Side-chain replacements in a nanobody directed at a GNAT acetyltransferase domain

The starting design was a 113-residue nanobody (VHH) that lay with all three CDR loops against an acetyltransferase (GNAT) domain protein from the Terrabacteria group. All structures and outcomes described here were computed rather than measured, so every effect on binding is a prediction.

Target sequence: MDYQEFGPERALEAIEIYGRNGWQDYLSQRDLIGRALDASLYTLGAFDGGRLAGFVRCVGDGTFVVLVQDLIVDPSYWRQGIGGTLLAHASQRFSQVPHFLLLTDEADGRANAFYQAMGMVTNDHGWDVAAYFRPRGRLLGA

Starting nanobody sequence: QVQLVESGGGLVQPGRSLRLSCAASGYTIKNQVMAWYRQAPGKQRELVASIVTAELTNYADSVKGRFTISRDNGKNTVYLQMNSLKPEDTAVYYCNVVMDDYWGQGTQVTVSS

Predicted starting complex, target first:
Amino acid sequence: MDYQEFGPERALEAIEIYGRNGWQDYLSQRDLIGRALDASLYTLGAFDGGRLAGFVRCVGDGTFVVLVQDLIVDPSYWRQGIGGTLLAHASQRFSQVPHFLLLTDEADGRANAFYQAMGMVTNDHGWDVAAYFRPRGRLLGA
Amino acid sequence: QVQLVESGGGLVQPGRSLRLSCAASGYTIKNQVMAWYRQAPGKQRELVASIVTAELTNYADSVKGRFTISRDNGKNTVYLQMNSLKPEDTAVYYCNVVMDDYWGQGTQVTVSS
């Protein structure tokens, strides 16, 4: 498995991976995915002989704030360590950034166990911050 | 076939040490978040320690300063050094690949005078 950054040139492959994972909100706006990739701070792909097996996509300034927006693996490649490796690379790349954050479904016990095992905390564990959202729906990717 | 095999458990007196090992086969642990969990009878399974890198580890408050998680990528093995053992540490200890949800069968640790 080769890990390499990529951009909008692989938008069609990213769209296929969103689709195979049932991420319908991304598919309903597929014309914007190339633009999102082009604007992203860091998009690292896992490649199996040139085939995109999964990716992590981070947005932010890379200095004060990084948000991990997508961590996604093609279902045929699940449980082979790809997701964990992608996130490990992103975490190490931005290890000095004070605001390194993500959003995940509260009901996703596996994802939450993983982020807790990485030493991450939710905002209700002694952090003096609140998170505010406009109620326009959720686009969770981690 | 992915397999995690824990070893090194046993019966020891309070204040003694044990070193647990978790050898992985069919799965490469390099760059993975690896964890030790424990479960005492009648209690929920709890996170004891986790390792992302040699410099990025996390511990339950009840074991900080006594337990150390480490990894040898060349042996594809994760370790838990348990010092100053207490009766409260008595449990079955499980090795876990957190993201991909692989578990070992567990090893019993019993701390009794």
């Amino acid at each position: 498995m080769d890990y390499q950054e990529f951009g909008p040139e692989r938008a069609l492959e990213a769209i296929e991976i969103y689709g195979r994972n049932g991420w319908q909100d991304y598919l309903s706006q597929r014309d914007l995915i190339g633009r999102a990739l082009d604007a992203s701070l860091y998009t690292l792909g896992a490649f199996d002989g040139g085939r995109l097996a999964g990716f992590v996509r981070c947005v932010g300034d890379g200095t004060f704030v990084v948000l991990v927006q997508d961590l996604i693996v093609d279902p045929s490649y699940w449980r082979q360590g790809i997701g964990g490796t992608l996130l490990a690379h992103a975490s190490q790349r931005f290890s000095q950034v004070p605001h390194f954050l993500l959003l995940t479904d509260e009901a996703d016990g596996r994802a939450n166990a993983f982020y807790q095992a990485m030493g991450m905390v939710t905002n209700d564990h002694g952090w003096d911050v609140a998170a505010y959202f406009r109620p326009r729906g959720r686009l969770l990717g981690a | 076939q992915v397999q995690l095999v824990e070893s090194g458990g046993g019966l020891v007196q309070p204040g003694r040490s044990l070193r647990l090992s978790c050898a992985a086969s069919g799965y490469t642990i390099k760059n993975q978040v690896m964890a030790w969990y424990r479960q005492a009878p009648g209690k929920q399974r709890e996170l004891v320690a986790s390792i992302v890198t040699a410099e990025l580890t996390n511990y339950a408050d009840s074991v900080k300063g006594r337990f150390t998680i480490s990894r040898d990528n060349g042996k594809n093995t994760v370790y838990l050094q348990m010092n100053s053992l207490k009766p409260e540490d008595t449990a079955v200890y499980y090795c876990n690949v957190v993201m991909d949800d692989y578990w070992g069968q567990g090893t019993q640790v019993t701390v009794s005078s």

Residues are numbered sequentially along each chain, not by an antibody scheme. The site comprised the target's Arg79–Gly81 loop, the helix beginning at Ile82, and a second helical stretch from Arg110 to Met118, followed by Gly119. In the binder's CDR1, Tyr27 and Gln32 lay against the loop, while Val33 touched target Phe114 and Ala117. In CDR2, Ser50, Val52 and Asn58 met target Ala117, Met118 and Gly119, respectively. CDR3 spanned the site, with Val98 on the second helix, Met99 between the helices, and Asp100 through Tyr102 around target Arg79. Each trial modified the best design so far, termed the template.

The first trial introduced N58F/M99E. Binder Asn58 had rested on target Gly119, and Met99 on Gly83, Gly84 and Phe114. The pair was predicted to stabilize the complex, and the variant became the template. Phe58 covered target Met118 as well as Gly119, while Glu99 stayed against Gly83 and Phe114, hydrogen-bonded to the Gly84 backbone, and bonded to Arg110 through its own backbone. Binder Gln32 exchanged its contacts with target Gly81 and Thr85 for a bond to the Arg79 backbone. A carboxylate plausibly suited the exposed amides at the start of a helix, although this trial could not apportion the gain.

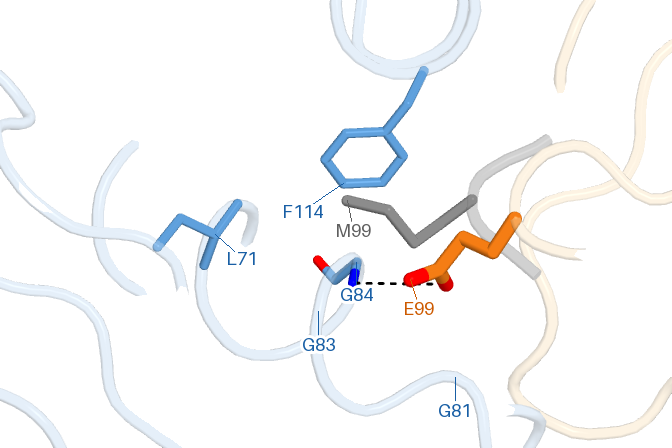
The M99E replacement, with the old side chain in gray, the new one in orange, and target Leu71, Gly81, Gly83, Gly84 and Phe114 in blue. The close-ups each come from a single predicted structure, whose polar contacts are dashed; the text goes by what most predictions agree on, which may be fewer bonds.

The second trial combined S50L/Y102D. Binder Ser50 had touched target Ala117 and hydrogen-bonded to its backbone, and Tyr102 had lain against and bonded to Arg79. Computed binding went down sharply, and the variant could not be placed reliably on the target. Leucine cannot supply the serine's side-chain hydrogen bond, but either replacement might have been responsible.

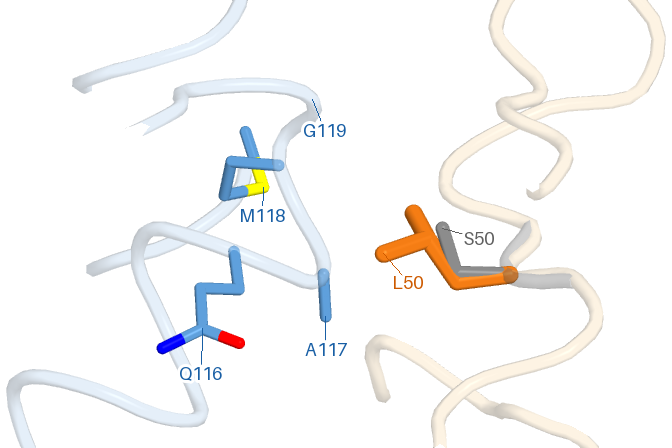
S50L laid onto the earlier design's pose, beside target Gln116, Ala117, Met118 and Gly119.

In the third trial, E99S shortened the binder side chain that had touched target Gly83 and Phe114 and bonded to the Gly84 backbone. The variant was far inferior by the score. No dependable pose emerged, perhaps because serine was too short either to reach the helix backbone or to fill the space beside Phe114.

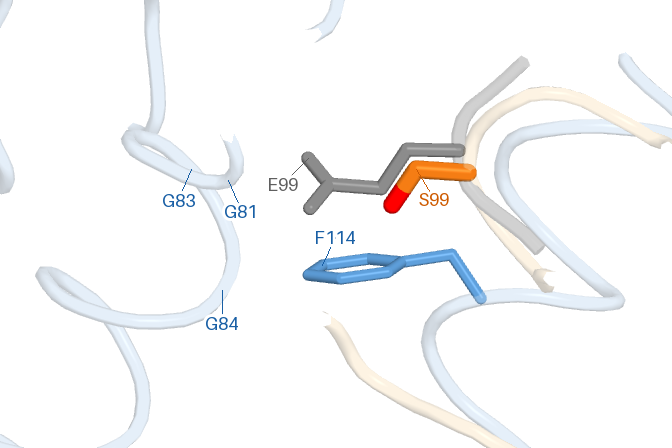
E99S with target Gly81, Gly83, Gly84 and Phe114.

The fourth trial, V52M/V98Y, enlarged binder Val52, which had touched target Met118, and Val98, which had rested on Phe114 and Ala117. It was predicted to destabilize the complex greatly, and the binding geometry became uncertain. One or both positions may have lacked room for a larger side chain.

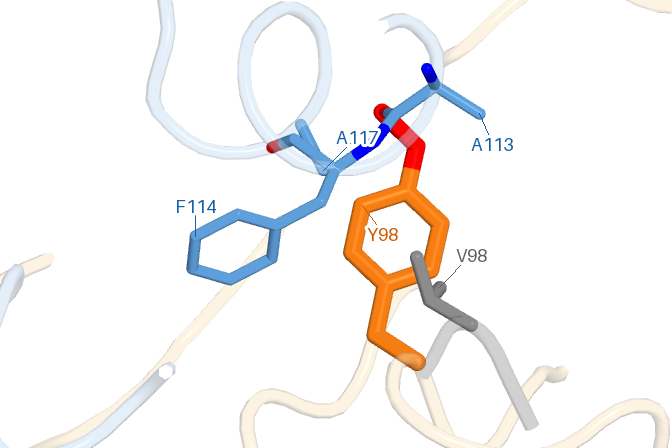
V98Y with target Ala113, Phe114 and Ala117.

The fifth trial made S50V/F58T, altering the binder serine bonded to target Ala117 and the ring lying over Met118 and Gly119. Computed binding fell steeply, with no well-defined placement. The loss of the serine hydroxyl, of the broad aromatic surface, or of both could have accounted for this.

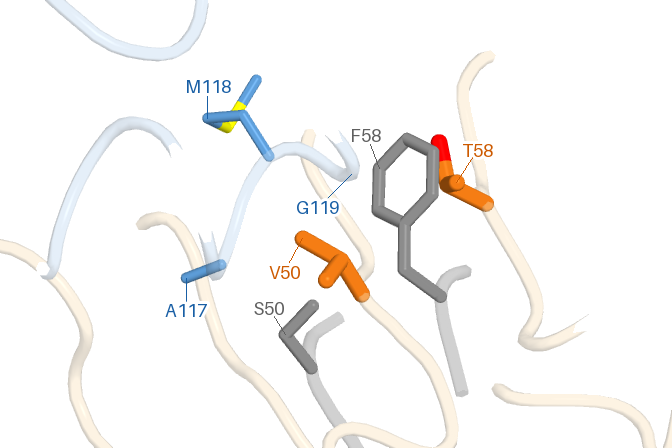
F58T and S50V with target Ala117, Met118 and Gly119.

The sixth trial tested V33N/F58Y. In the template, binder Val33 and Phe58 both touched target Met118, and Phe58 also covered Gly119. The variant was markedly inferior by the score and had no trustworthy pose. Both replacements brought polar groups toward a nonpolar methionine, a possible cost that could not be assigned to either alone.

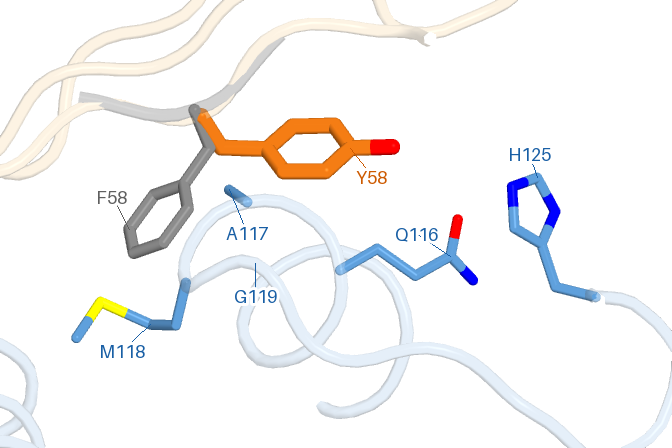
F58Y laid onto the earlier design's pose, with target Gln116 through Gly119 and His125.

The seventh trial introduced Y27F/L56R. Binder Tyr27 had only grazed target Arg79, whereas Leu56 had sat against Ala88. Computed binding went down by a large margin, and the model left the nanobody's position unresolved. A charged arginine may have been poorly suited to the small nonpolar alanine, though an effect of removing the tyrosine hydroxyl was not excluded.

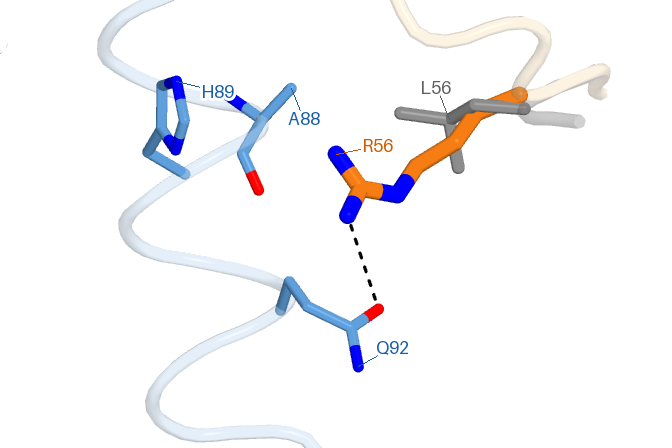
L56R with target Ala88, His89 and Gln92.

In the eighth trial, L56M replaced the same binder leucine beside target Ala88. The modelled interface improved, and Met56 was carried forward. It retained the Ala88 contact and also reached Gln92, one turn farther along the target helix. The longer, unbranched side chain probably followed the helix surface more closely while remaining nonpolar.

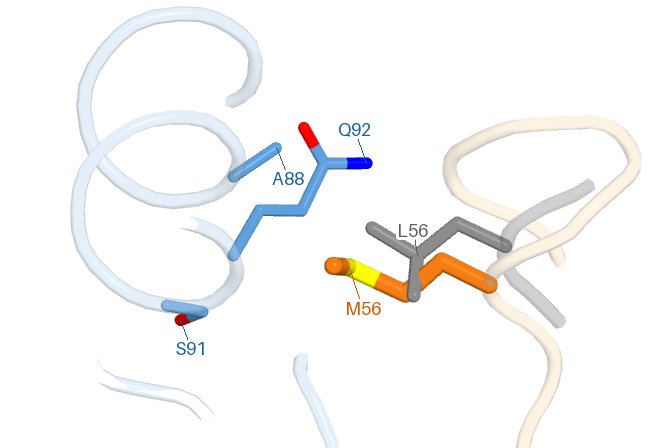
L56M with target Ala88, Ser91 and Gln92.

The ninth trial, E99L, put a hydrocarbon in place of the binder glutamate that had contacted target Gly83, Gly84, Arg110 and Phe114. The modelled interface deteriorated severely. Leu99 kept the backbone bond to Arg110 and lay against Arg110 and Phe114, but lost both glycines. New contacts from binder Val33 to target Phe114 and from Val98 to Ala113 did not compensate, suggesting that engaging the start of the helix mattered more than added nonpolar contact.

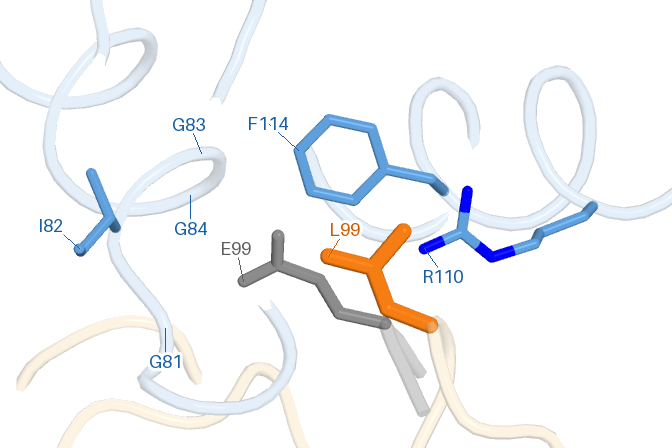
E99L with target Gly81 through Gly84, Arg110 and Phe114.

The tenth trial combined Q32N/S50M. Binder Gln32 had made only glancing contact with target Arg79, Gln80 and Gly81, while Ser50 had bonded to the Ala117 backbone. The pair was predicted to destabilize the complex strongly and yielded no reliable arrangement. As with leucine and valine, a larger side chain without a hydroxyl at position 50 was a plausible cause, but it again came with a second replacement.

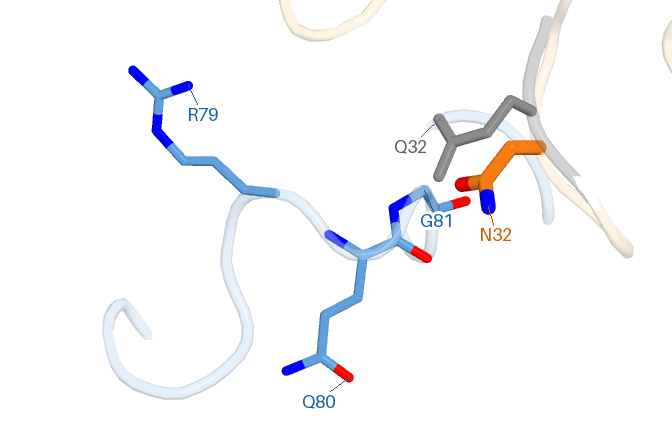
Q32N with target Arg79, Gln80 and Gly81.

In the eleventh trial, F58N restored the binder's original asparagine where phenylalanine had covered target Met118 and Gly119. Computed binding went down. Asn58 touched Gly119 and hydrogen-bonded to the Ala117 backbone but left Met118, which binder Met56 now contacted. The ring's nonpolar contact appeared to be worth more than the new hydrogen bond, and this single reversion showed that Phe58 contributed in its own right.

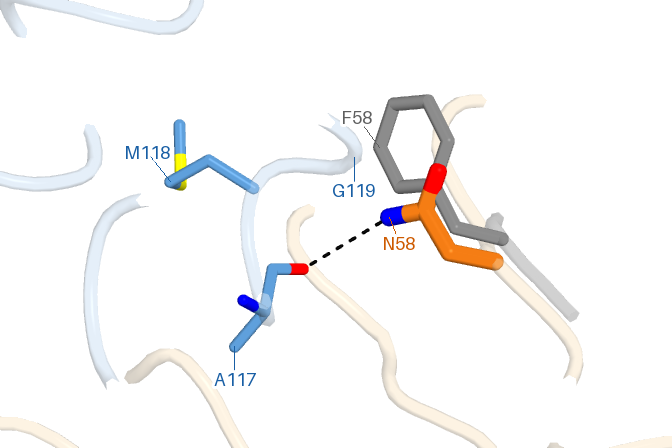
F58N with target Ala117, Met118 and Gly119.

The twelfth trial, T53N/F58N, again replaced the ring over target Met118 and Gly119 and also altered binder Thr53, which had brushed target Gln92. The variant was inferior by the score. Asn53 found no consistent partner, and Asn58 and Met56 behaved as in the preceding trial, so the loss of the ring seemed a sufficient explanation.

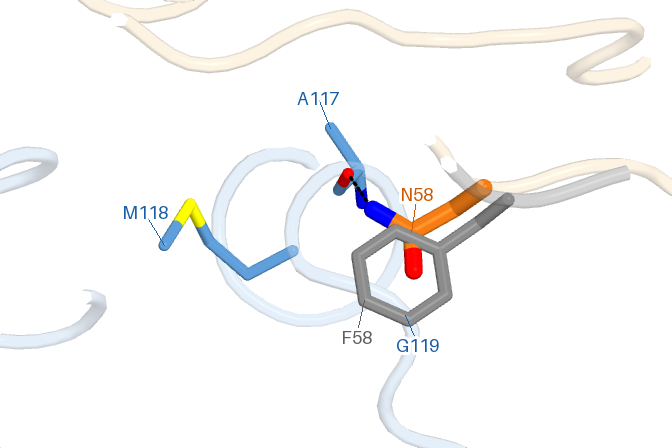
The F58N replacement of T53N/F58N, beside target Ala117, Met118 and Gly119.

The thirteenth trial made Y102D alone, replacing the binder tyrosine that had hydrogen-bonded to target Arg79. It was predicted to stabilize the complex and was retained in the template. Asp102 formed a salt bridge with Arg79, and binder Glu99 gained a contact with target Gly81 and a hydrogen bond to the Gly83 backbone. Charge pairing probably helped directly and may also have seated CDR3 more closely. The result pointed to S50L as the likelier liability in the second trial.

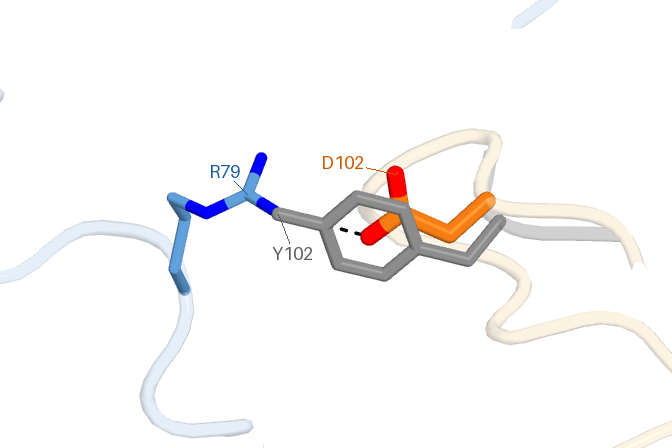
Y102D with target Arg79.

The fourteenth trial, M56L/E99M, restored two starting residues. Binder Met56 had touched target Ala88 and Gln92, and Glu99 had engaged Gly81, Gly83, Gly84, Arg110 and Phe114. Computed binding dropped substantially. Leu56 lost Gln92, and Met99 held only Arg110 and Phe114. The salt bridge to target Arg79 passed from binder Asp102 to Asp100. Given the earlier single replacements, both reversions probably contributed.

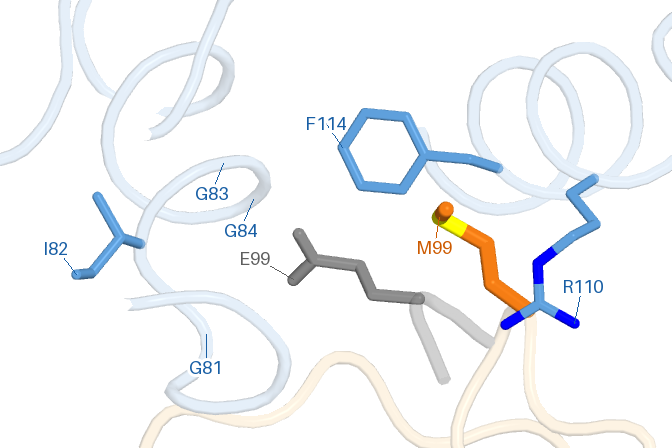
E99M with target Gly81 through Gly84, Arg110 and Phe114.

The fifteenth trial applied F58N to the template now carrying Asp102, where binder Phe58 still lay over target Met118 and Gly119. The modelled interface deteriorated. Asn58 again bonded to the Ala117 backbone and touched Gly119 without reaching Met118, and binder Met56 lost target Gln92. The preference for the ring thus persisted, presumably because of its broader nonpolar contact.

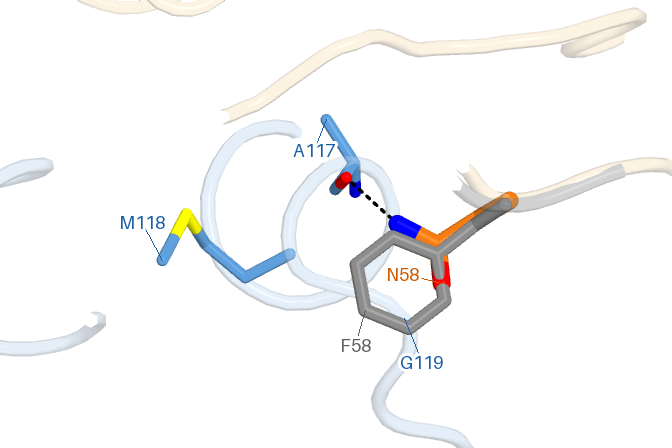
Binder replacement F58N beside target Ala117, Met118 and Gly119.

In the sixteenth trial, D100Y replaced a binder aspartate that had rested against target Arg79. The variant was inferior by the score. Tyr100 touched Trp78 and Arg79 and bonded to the Arg79 backbone, but neighboring Glu99 lost its contacts with target Gly81 and Gly83, including the Gly83 hydrogen bond. The ring's local gains seemed to come at the expense of a more valuable interaction, and removing a negative charge near Arg79 may have added to the cost.

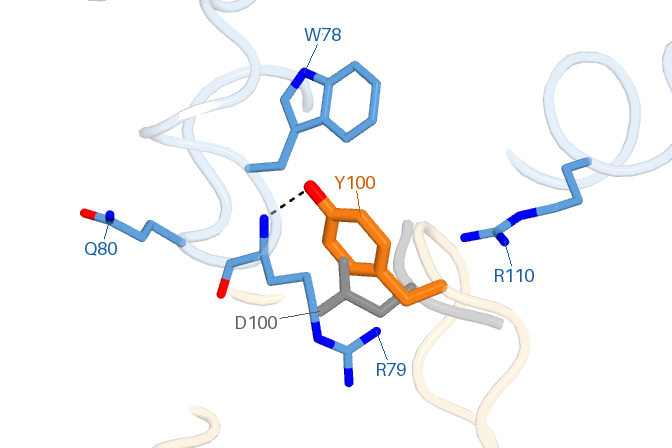
D100Y with target Trp78, Arg79, Gln80 and Arg110.

The seventeenth trial introduced Q32H/V52S. Binder Gln32 had bonded to the backbone of target Arg79, and Val52 had touched Met118. The pair was predicted to destabilize the complex greatly. His32 lay against Gln80 instead, while Ser52 still touched Met118. Binder Thr53 gained a hydrogen bond to target Thr85 and Met56 reached Ser91, but Glu99 lost its hold on Gly83. Lost backbone bonds and a more polar neighbor for Met118 were both possible causes, and the trial did not separate them.

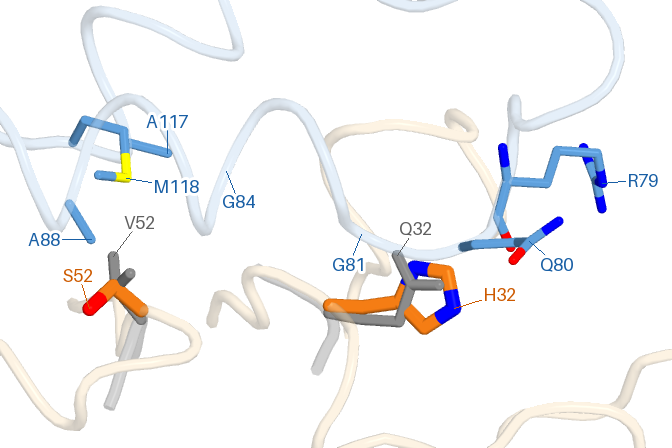
Q32H and V52S with target Arg79 through Gly81, Gly84, Ala88, Ala117 and Met118.

The eighteenth trial, E99F, placed an aromatic ring where the binder glutamate had bonded to the backbone of target Gly83 and Gly84 and touched Gly81 and Phe114. Computed binding went down sharply. Phe99 kept the Phe114 contact and the backbone bond to Arg110 but none of the glycine contacts. Binder Val98 gained target Ala113, while Asp102 lost its salt bridge. Like leucine and methionine, phenylalanine apparently could not substitute for a carboxylate at the start of the helix.

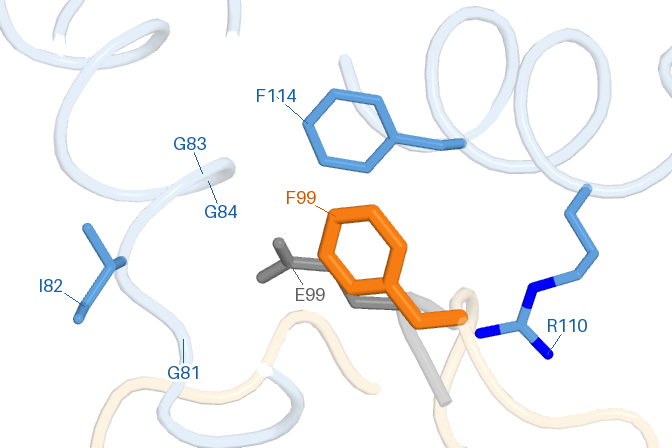
E99F with target Gly81 through Gly84, Arg110 and Phe114.

The best design overall was the template established in the thirteenth trial, carrying L56M/N58F/M99E/Y102D. It was far superior to the starting design by the score, and its interface was predicted with confidence.

Final nanobody sequence: QVQLVESGGGLVQPGRSLRLSCAASGYTIKNQVMAWYRQAPGKQRELVASIVTAEMTFYADSVKGRFTISRDNGKNTVYLQMNSLKPEDTAVYYCNVVEDDDWGQGTQVTVSS

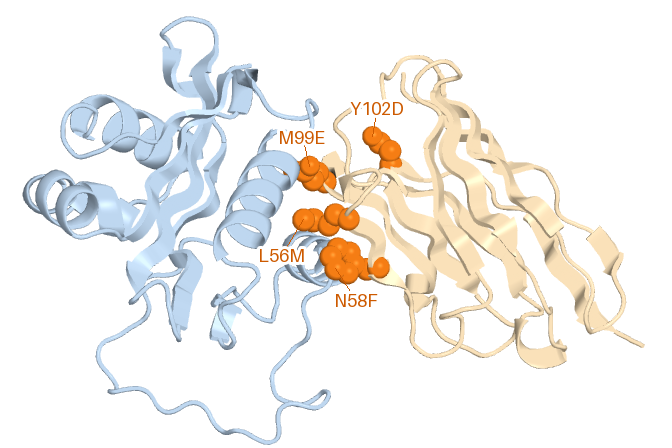
The whole final complex, with the target in pale blue, the binder in pale orange, and the side chains that differ from the start as orange spheres.

Taken together, the predictions most clearly favored glutamate at binder position 99, long enough to lie against target Phe114 while accepting hydrogen bonds from the Gly83 and Gly84 backbone. They also favored aspartate at 102 opposite target Arg79, phenylalanine at 58 over Met118 and Gly119, and a flexible, nonpolar methionine at 56 along Ala88 and Gln92. The rest of the interface included binder Ser50 and Gln32, bonded to the target backbone at Ala117 and Arg79, framework Leu47 against Gln116, and compact valines at 33, 52 and 98 on the surface formed by Phe114, Ala117 and Met118.

The predictions disfavored short or nonpolar side chains at binder position 99, asparagine at 58 and tyrosine at 100. On the weaker evidence of paired replacements, they also argued against bulk at 50, 52 and 98, added polarity around target Met118, changes to Gln32, and arginine at 56. Additional contacts elsewhere did not raise computed binding when the binder gave up hydrogen bonds to the start of the target's Ile82 helix.